Designing an antibody Fv against Csx16

The starting design is an antibody Fv, a pair of heavy and light variable domains, modelled against the CRISPR-associated protein Csx16 from Thiomicrospira. Every structure and binding effect here comes from computation rather than experiment.

Target: MSTYVVTRHKGALDWLTQEGFLFDAHIAHLDISSLVAGDVVVGNLPIPMVAELTNKQVRYWHLAFDVPFELRGQELTAAQLRTLGISLKSYCVTEVLNQ

Starting design: VH: EVKLVESGGDLVKPGGSLKLSCAASGFTDDFYRESWVRQTPDKRLEWVATINSINDSTYYPDSVKGRFTISRDNAKNTLYLQIDSLKSEDTAIYFCARSTPNSGLEYWGQGTSVTVSS VL: DIVMTQSPATLSVTPGDRVSLSCRASQTIDDELHWYQQKSHESPRLLIKFASERLSGIPSRFSGSGSGSDFTLSINSVEPEDVGVYYCQNSYGFPRTFGGGTKLEIK

The two are predicted to dock like this:
């Protein structure tokens, strides 16, 4: 079992470290084909990618925070993200198929 | 209402083993850390183990590493602490505690007493 | 390991007094400092998180200040129910360490 963090937000990575979260790698681009059942992914992935993780029995944790308009484009610190209510939410996604 | 209840404390001899339990109820958060913190007779507090809900990563201080094992049974919503090779300095009240996101140890059980005596 | 040093060890006061409890970290820990209260025969209770953020339900007479390595817990008018031991704890990573405590008692 391996844990991967997929985020471009340095403040979010710092926040994860401060919360005491161990991970095996911080990666810019996730290669889903290399993942196996029981692996864990933390990040801000598009819905279709989360659906692929669900199909492979890879656990997904979403970095949940909302950036106010006046702060967009800024690199937020872990402390600022904490003030904005950063958290982790677990999701499974299933694509609806025509039957 | 949230609640943590420890059990399993006992009088044991040096070199023995003990398994502590902490039953959790009423919690709804998916992301949390659960910890064991002990209070020695001199009233000092010492963190001894943490496990997180994301990937079950565990942390221990050097003073107990290799002797203490934290684990969790998610089906029973129960936290465990296996204590092996018990020493007299392990005599303490053992608390389980839960950390919510962006917080310290917000929730505590009432503690269970462990006495290591010849 | 980060050593947390609390002073004084014991503080004897009269109800209504303003008191300050000190906590110093052996290195900078930014705002990663929490304060707990433990009354006799009870579990610790989180009072202040991140140096200055009072938890819901904690009386407004409690306040925290400081950052870096020097932190203070203040009680602006001590009440008899405040008797107990106060601990600071760092969360700047692992290990999490506690200070030795300050015992607050009424004269």
């Amino acid at each position: 079992m391996s844990t991967y963090v997929v985020t471009r937000h340095k403040g979010a990575l710092d926040w994860l470290t401060q919360e005491g979260f161990l991970f095996d790698a911080h990666i810019a681009h996730l290669d889903i084909s290399s993942l196996v059942a029981g692996d864990v992914v933390v990040g801000n992935l598009p819905i279709p990618m989360v659906a692929e993780l669900t199909n492979k029995q890879v656990r997904y944790w979403h970095l949940a925070f909302d950036v106010p308009f006046e702060l967009r484009g800024q690199e937020l610190t872990a402390a600022q993200l904490r003030t904005l209510g950063i958290s982790l939410k677990s999701y499974c996604v299933t694509e609806v198929l025509n039957q | 209402e949230v609640k943590l209840v420890e059990s399993g404390g006992d009088l044991v001899k040096p070199g023995g083993s003990l398994k502590l339990s902490c039953a959790a109820s009423g919690f709804t958060d998916d992301f949390y850390r659960e910890s064991w913190v002990r209070q020695t007779p001199d009233k000092r507090l010492e963190w001894v183990a943490t496990i997180n809900s994301i990937n079950d990563s565990t942390y221990y201080p050097d003073s107990v590493k290799g002797r203490f094992t934290i684990s969790r049974d998610n089906a029973k919503n129960t936290l465990y602490l296996q204590i092996d090779s018990l020493k007299s300095e392990d005599t303490a009240i053992y608390f389980c505690a839960r950390s919510t996101p962006n917080s310290g140890l917000e929730y505590w059980g009432q503690g269970t007493s462990v006495t290591v005596s010849s | 390991d980060i050593v947390m040093t609390q002073s004084p060890a014991t503080l004897s006061v009269t109800p209504g007094d303003r008191v300050s409890l000190s906590c110093r970290a052996s290195q900078t820990i930014d705002d990663e400092l929490h304060w707990y209260q433990q009354k006799s025969h009870e579990s610790p209770r989180l009072l202040i998180k991140f140096a200055s953020e009072r938890l819901s339900g904690i009386p407004s007479r409690f306040s925290g200040s400081g950052s870096g390595s020097d932190f203070t817990l203040s009680i602006n008018s001590v009440e008899p129910e405040d008797v107990g031991v106060y601990y600071c704890q760092n969360s700047y990573g692992f290990p999490r360490t506690f200070g030795g405590g300050t015992k607050l008692e009424i004269k």

Positions are numbered sequentially along each chain, not by an antibody scheme. Binder residues are labelled heavy or light; all others belong to the target.

The heavy chain makes most of the initial contacts. Heavy D30, F31 and I54 lie against a hydrophobic patch formed by the target's W15, F21, W61 and L88. Heavy N55, S57 and Y59, in CDR-H2, follow the target loop from G20 to L22. Heavy R33 forms a salt bridge with E19, and heavy N102 hydrogen bonds to W15, E19 and the backbone of I86. Light D31 and F50 meet the target's R82, while light F94 rests on G20.

Each round makes substitutions in the template, the best design so far.

Round 1. Heavy F to L at position 31, heavy Y to F at position 59 and light R to E at position 96 are predicted to leave binding about the same. Heavy L31 keeps L88 and trades W15 for W61. Heavy F59 still lies along the target loop but has no hydroxyl for the L22 backbone. Heavy R33 loses its salt bridge, while heavy P101 gains contact with W15, so gains and losses may cancel. The starting design remains the template.

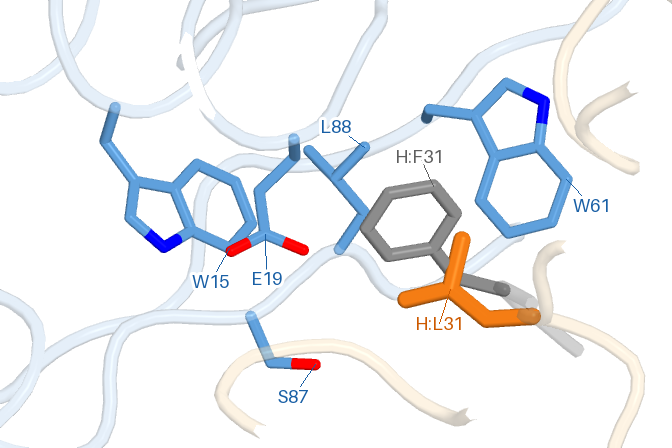
Heavy F to L at position 31 near target W15, W61 and L88, with the old side chain gray, the new one orange and target residues blue. Here and below, any dashes link polar atoms that lie close in one sampled model; some don't hold up in repeat predictions, and the text doesn't count them.

Round 2. Heavy I to V at position 54, light D to E at position 30 and light E to Y at position 32 are predicted to boost binding. Light E32 only grazes Q18, whereas the tyrosine presses against it and forms a hydrogen bond. Heavy V54 keeps F21 and W61 but lets go of L88 and a backbone bond to R59, and light position 30 makes no lasting contact either way. The tyrosine is a plausible contributor, though it is not tested alone. This design becomes the template.

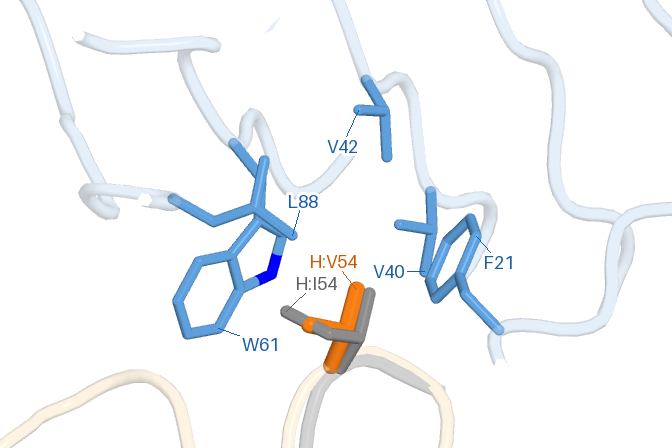
Heavy I to V at position 54, with target F21, W61 and L88.

Round 3. With light F to Y at position 94, the design is expected to be a weaker binder. Either ring rests on G20, and the added hydroxyl finds no hydrogen bond to the target. Elsewhere, heavy Y59 loses its bond to the F21 backbone and heavy P101 leaves S87, perhaps reflecting a small shift in the fit. The template stays.

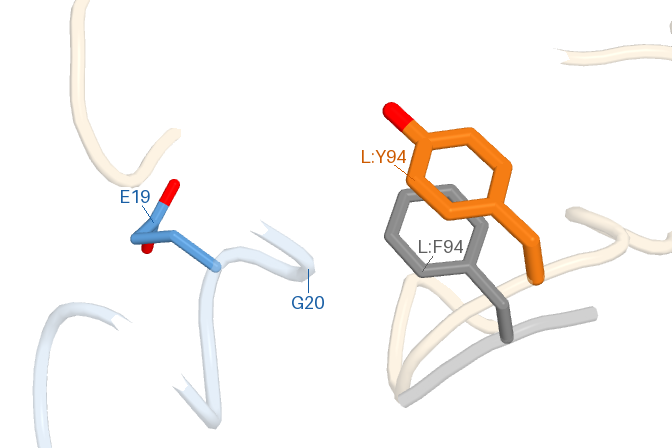
Light F to Y at position 94, beside target E19 and G20.

Round 4. The heavy chain takes D to W at position 30, F to W at position 31 and S to D at position 53, a combination predicted to destabilize the complex severely. Neither tryptophan settles on the target, so the old contacts from these positions to W61, W15 and L88 vanish. Heavy D53 merely brushes R59 and W61. The patch is hydrophobic, but it may not accommodate so much bulk, and the substitutions are dropped.

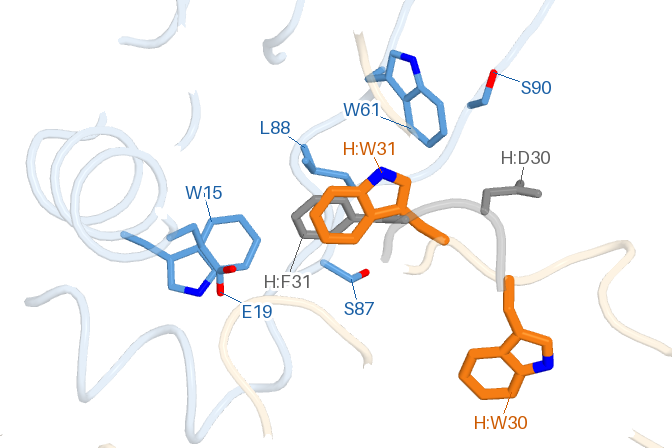
Heavy F to W at position 31 and D to W at position 30, with target W15, W61 and L88.

Round 5. Heavy D to S at position 30, S to M at position 53 and S to A at position 57 are together expected to hurt. Heavy S30 only skims W61, where the aspartate sits snugly. The longer heavy M53 adds no firm contact, and heavy A57 still touches L22. Looser packing at W61 may be part of the cost. The template is unchanged.

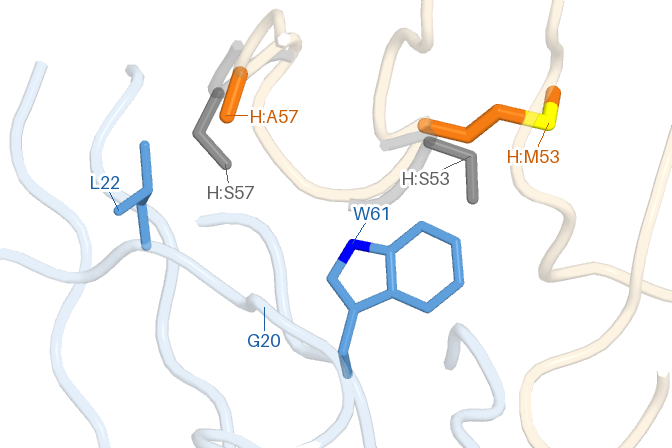
Heavy S to A at position 57 and S to M at position 53, with target G20, L22 and W61.

Round 6. A variant with heavy R to T at position 33, heavy S to V at position 57 and light R to H at position 96 is predicted to bind far more weakly. Heavy R33 holds E19 through a salt bridge, packing and a hydrogen bond to its backbone; the short, neutral threonine supplies none of these. Heavy V57 keeps L22, and light H96 loses only glancing contacts. That makes heavy position 33 the likeliest cause, and the variant is set aside.

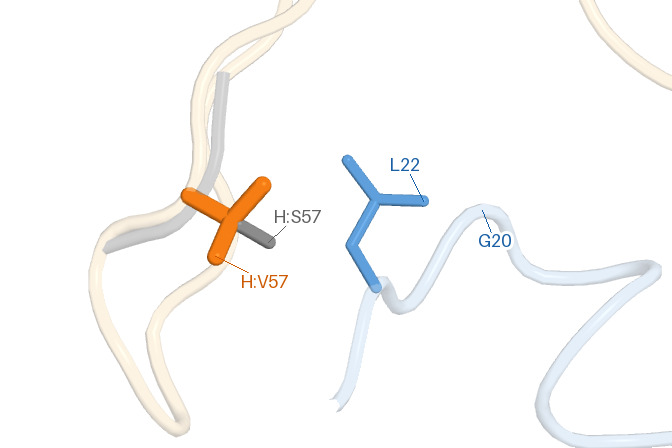
Heavy S to V at position 57, beside target G20 and L22.

Round 7. Heavy D to I at position 30, heavy T to Y at position 100 and light E to L at position 53 are predicted to diminish binding sharply. In the template, heavy D30 leans on W61, while heavy T100 and light E53 sit at the fringes of E19 and R82, respectively. The variant cannot be placed reliably on the target, so contacts cannot explain the loss. The template stands.

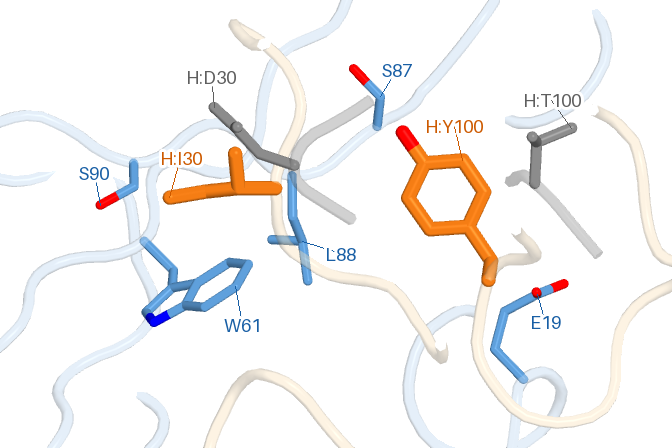
Heavy D to I at position 30 and T to Y at position 100, with target E19, W61 and S87.

Round 8. Combining heavy D to Y at position 30, heavy N to G at position 55 and light R to S at position 96 is expected to give a much weaker binder. Glycine has no side chain to reproduce the hydrogen bonds from heavy N55 to T3 and the L22 backbone. That may matter, but the modelled pose is too uncertain to say. Nothing is carried forward.

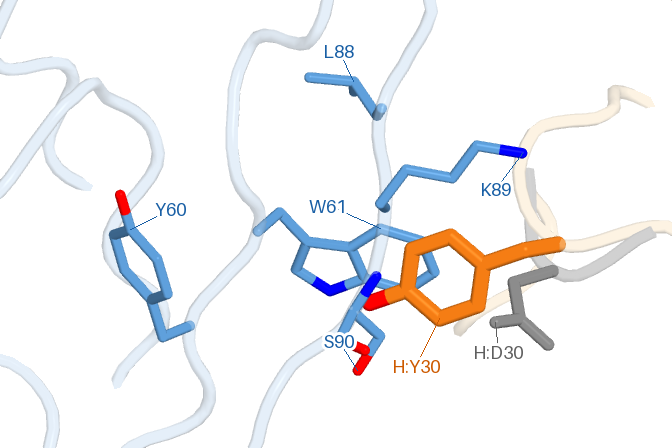
Heavy D to Y at position 30, with the variant laid onto the earlier design's pose near target W61, L88 and S90.

Round 9. Heavy R to S at position 33, S to V at position 57 and Y to F at position 59 are predicted to destabilize the complex greatly. Heavy S33 no longer reaches E19. Heavy V57 retains L22, but heavy F59 keeps only G20, and heavy N102 loses W15 and R82. As in round 6, the missing arginine is a suspect, although both rounds also share the valine. The template holds.

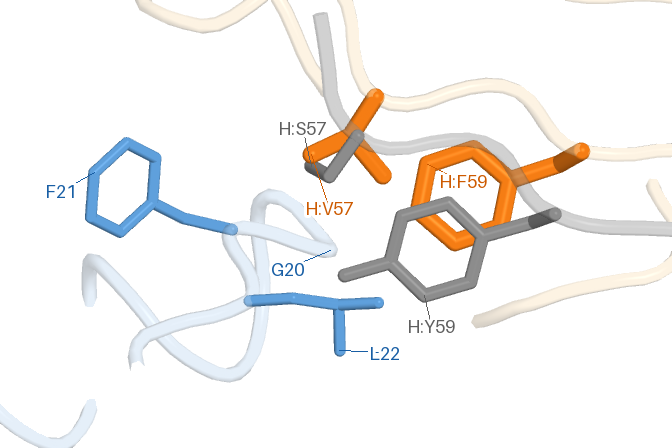
Heavy Y to F at position 59 and S to V at position 57, along target G20, F21 and L22.

Round 10. In the light chain, D to S at position 31, F to L at position 94 and R to L at position 96 are expected to hurt badly. They remove the charge that pairs with R82, the ring that covers G20 and an arginine near Q18 and E19. No dependable pose emerges to show which loss matters, and all are discarded.

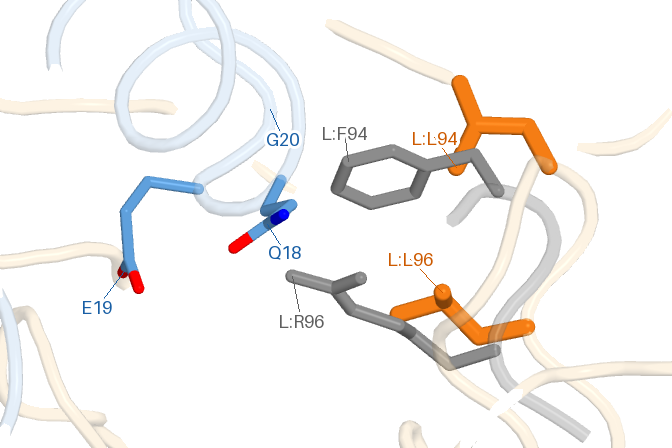
Light R to L at position 96 and F to L at position 94, with target Q18, E19 and G20.

Round 11. Heavy R to H at position 33 is predicted to diminish binding steeply. Histidine is shorter than arginine and mostly uncharged at neutral pH. It hardly reaches E19, and both the salt bridge and the bond to the backbone disappear. Heavy P101 and N102 gain packing against target E19 without making up the difference. This lone substitution isolates the value of the arginine, which stays in the template.

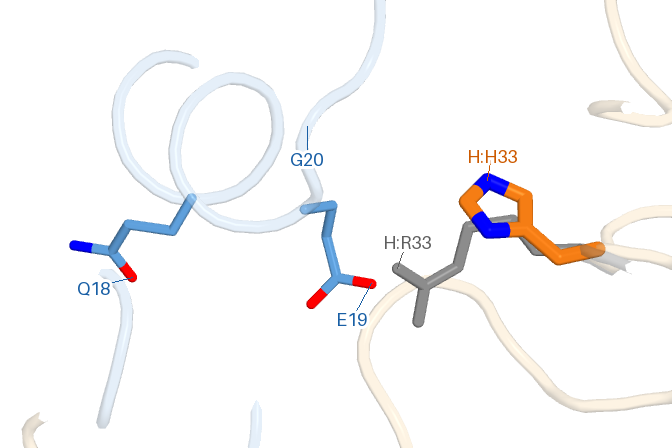
Heavy R to H at position 33, with target Q18, E19 and G20.

Round 12. With heavy S to G at position 53, heavy S to Q at position 57 and light F to W at position 50, the Fv is predicted to bind more weakly. Heavy Q57 adds a hydrogen bond to the L22 backbone, light W50 keeps R82, and heavy G53 remains peripheral. However, heavy F31 moves from W15 to W61, heavy R33 loses its packing on E19, and heavy Y59 leaves G20. These disturbances may outweigh the new bond, and the template is kept.

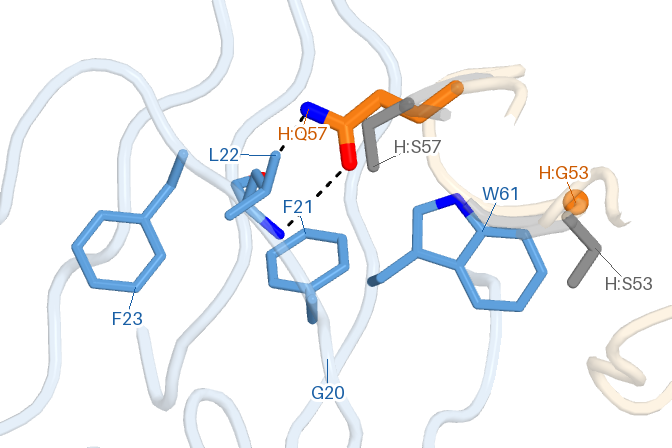
Heavy S to Q at position 57 and S to G at position 53, with target F21, L22 and W61.

Round 13. Heavy Y to L at position 59 is predicted to stabilize the complex. Leucine preserves the packing on G20 and L22 while giving up the tyrosine's hydrogen bonds to the F21 and L22 backbone. Those bonds are evidently dispensable, and a compact aliphatic side chain may simply fit better against L22. The leucine enters the template.

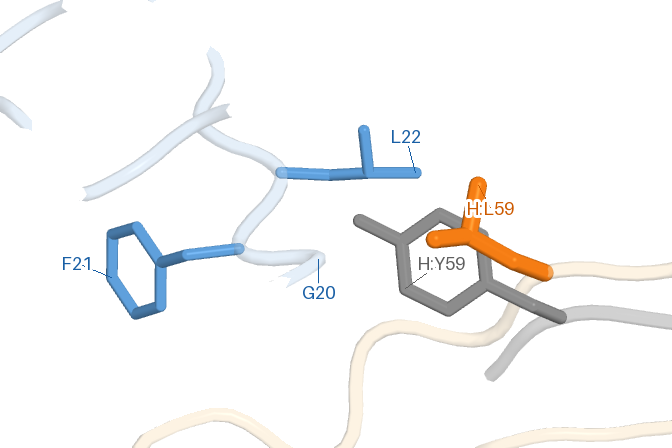
Heavy Y to L at position 59, along target G20, F21 and L22.

Round 14. Heavy D to Q at position 30, heavy V to I at position 54 and light Y to K at position 32 are expected to make a far weaker binder. The replaced residues contact W61, F21 and Q18, but the variant's placement is too doubtful for a comparison. Since the starting design accommodates heavy I54, suspicion leans toward the other substitutions. None is retained.

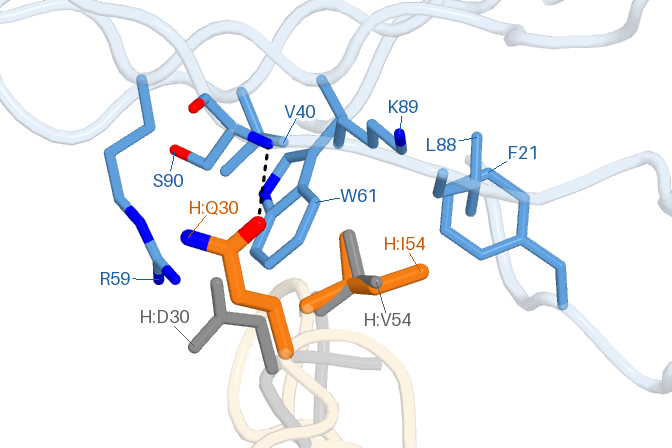
Heavy V to I at position 54 and D to Q at position 30, with target F21, R59 and W61.

Round 15. Heavy N to W at position 55, S to N at position 57 and T to R at position 100 are predicted to diminish binding greatly. Heavy W55 spreads across T3, F21, V40, V42, W61 and L88, but loses the hydrogen bond to T3. Heavy N57 adds contact with F21, and heavy R100 only grazes S87. Meanwhile, heavy D30 leaves W61, and heavy N102 loses R82 and I86. The extra packing seems to come at the expense of the fit elsewhere, and the template stays.

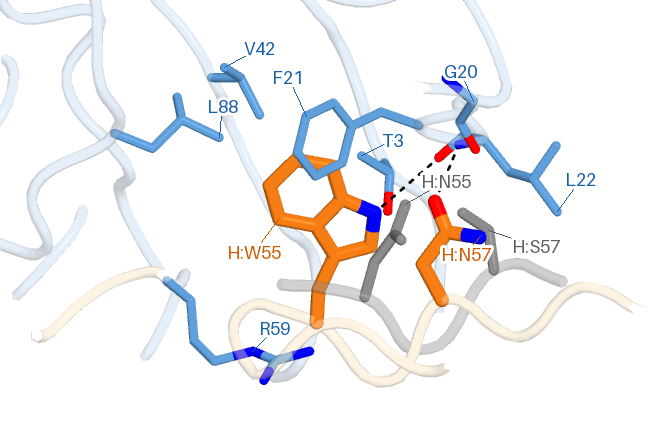
Heavy N to W at position 55 and S to N at position 57, with target T3, F21, L22 and V42.

Round 16. The design carrying heavy N to S at position 55, heavy S to P at position 57 and light R to H at position 96 is predicted to bind much more weakly. Heavy S55 falls short of T3, F21 and L22. Heavy P57 touches L22 but cannot donate a hydrogen bond to it. Light H96 loses the bond that the template's arginine now makes to the Q18 backbone. Each substitution removes a polar contact, so the cost may be shared. The variant is dropped.

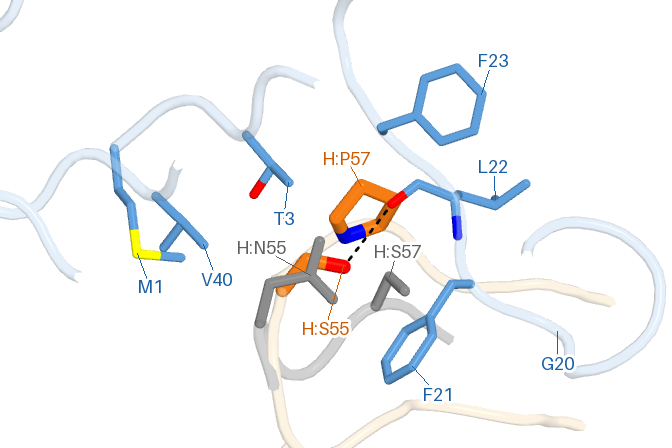
Heavy N to S at position 55 and S to P at position 57, with target T3, F21 and L22.

Round 17. Light F to M at position 50, F to Q at position 94 and P to S at position 95 are expected to help. Light M50 keeps R82, light Q94 lies against L22 instead of G20, and light position 95 stays off the target. Light E30 now hydrogen bonds to Q18, and light Y32 both packs and bonds with E19. Losses include the salt bridge from light D31 to R82 and the bond from heavy S57 to L22. The light chain may be settling differently against the target helix, though no single substitution can take the credit. All three join the template.

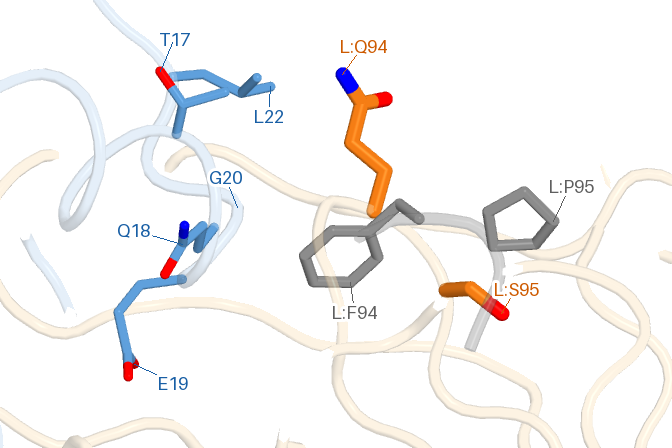
Light F to Q at position 94 and P to S at position 95, with target Q18, G20 and L22.

Round 18. Heavy N to D at position 55, light Y to K at position 92 and light R to G at position 96 are predicted to destabilize the complex severely. Heavy D55 keeps the bond to T3 but loses F21 and the L22 backbone, possibly because aspartate lacks asparagine's hydrogen bond donor. Light K92 scarcely meets Q18, where the tyrosine packs, and light G96 loses the arginine's bond to the E19 backbone. A new salt bridge from heavy D56 to R59 does not compensate, and the template is unchanged.

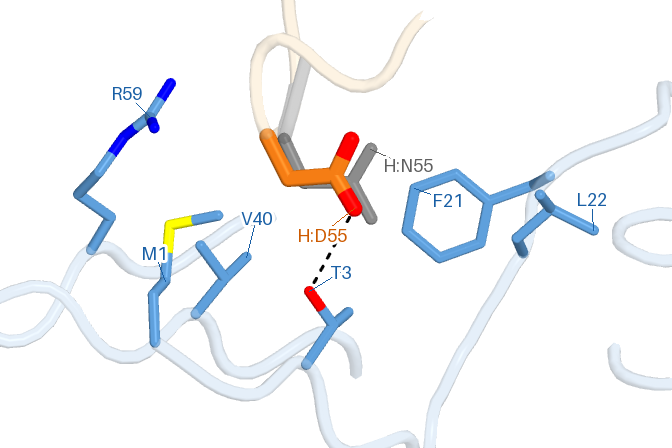
Heavy N to D at position 55, with target T3, F21, L22 and R59.

The best design is therefore the one from round 17, which is predicted to bind far more tightly than the start and has a confidently modelled interface. It carries heavy V54 and L59, with light E30, Y32, M50, Q94 and S95.

Final design: VH: EVKLVESGGDLVKPGGSLKLSCAASGFTDDFYRESWVRQTPDKRLEWVATINSVNDSTLYPDSVKGRFTISRDNAKNTLYLQIDSLKSEDTAIYFCARSTPNSGLEYWGQGTSVTVSS VL: DIVMTQSPATLSVTPGDRVSLSCRASQTIEDYLHWYQQKSHESPRLLIKMASERLSGIPSRFSGSGSGSDFTLSINSVEPEDVGVYYCQNSYGQSRTFGGGTKLEIK

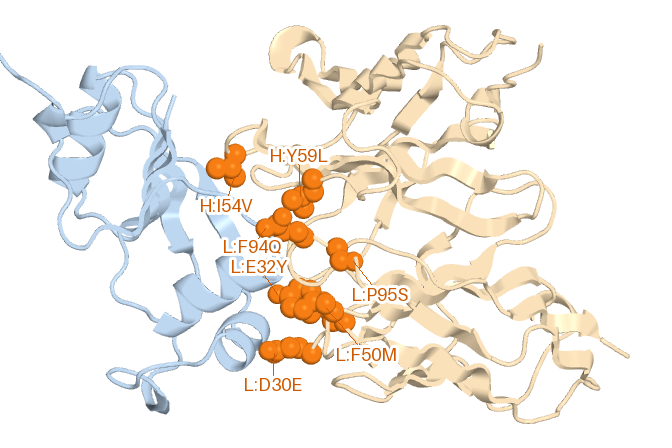
The final complex, with the target pale blue, the binder pale orange and side chains that differ from the start shown as orange spheres.

What does Csx16 want from a binder? The predictions most clearly favor a long, positively charged arginine at heavy position 33, facing E19. Its reach and hydrogen bonding probably matter alongside its charge, since round 1 loses the salt bridge at no net cost. They also favor a small amide at heavy position 55 for T3 and the L22 backbone, although its replacements all come with other substitutions. Against L22, leucine at heavy position 59 is preferred to tyrosine.

On the hydrophobic patch, the favored design uses heavy D30, F31 and V54, with heavy P101 and N102, neither of them varied, engaging W15. Around target Q18 and E19 it places side chains that pack or hydrogen bond: light E30, Y32, Y92 and R96. Light M50 provides a nonpolar surface for R82.

The predictions argue against shortening heavy R33 or replacing phenylalanine with tyrosine at light position 94. Less directly, they discourage replacing heavy D30 or N55 and crowding the hydrophobic patch with tryptophan. A larger side chain can touch more of this target and still yield a weaker predicted binder.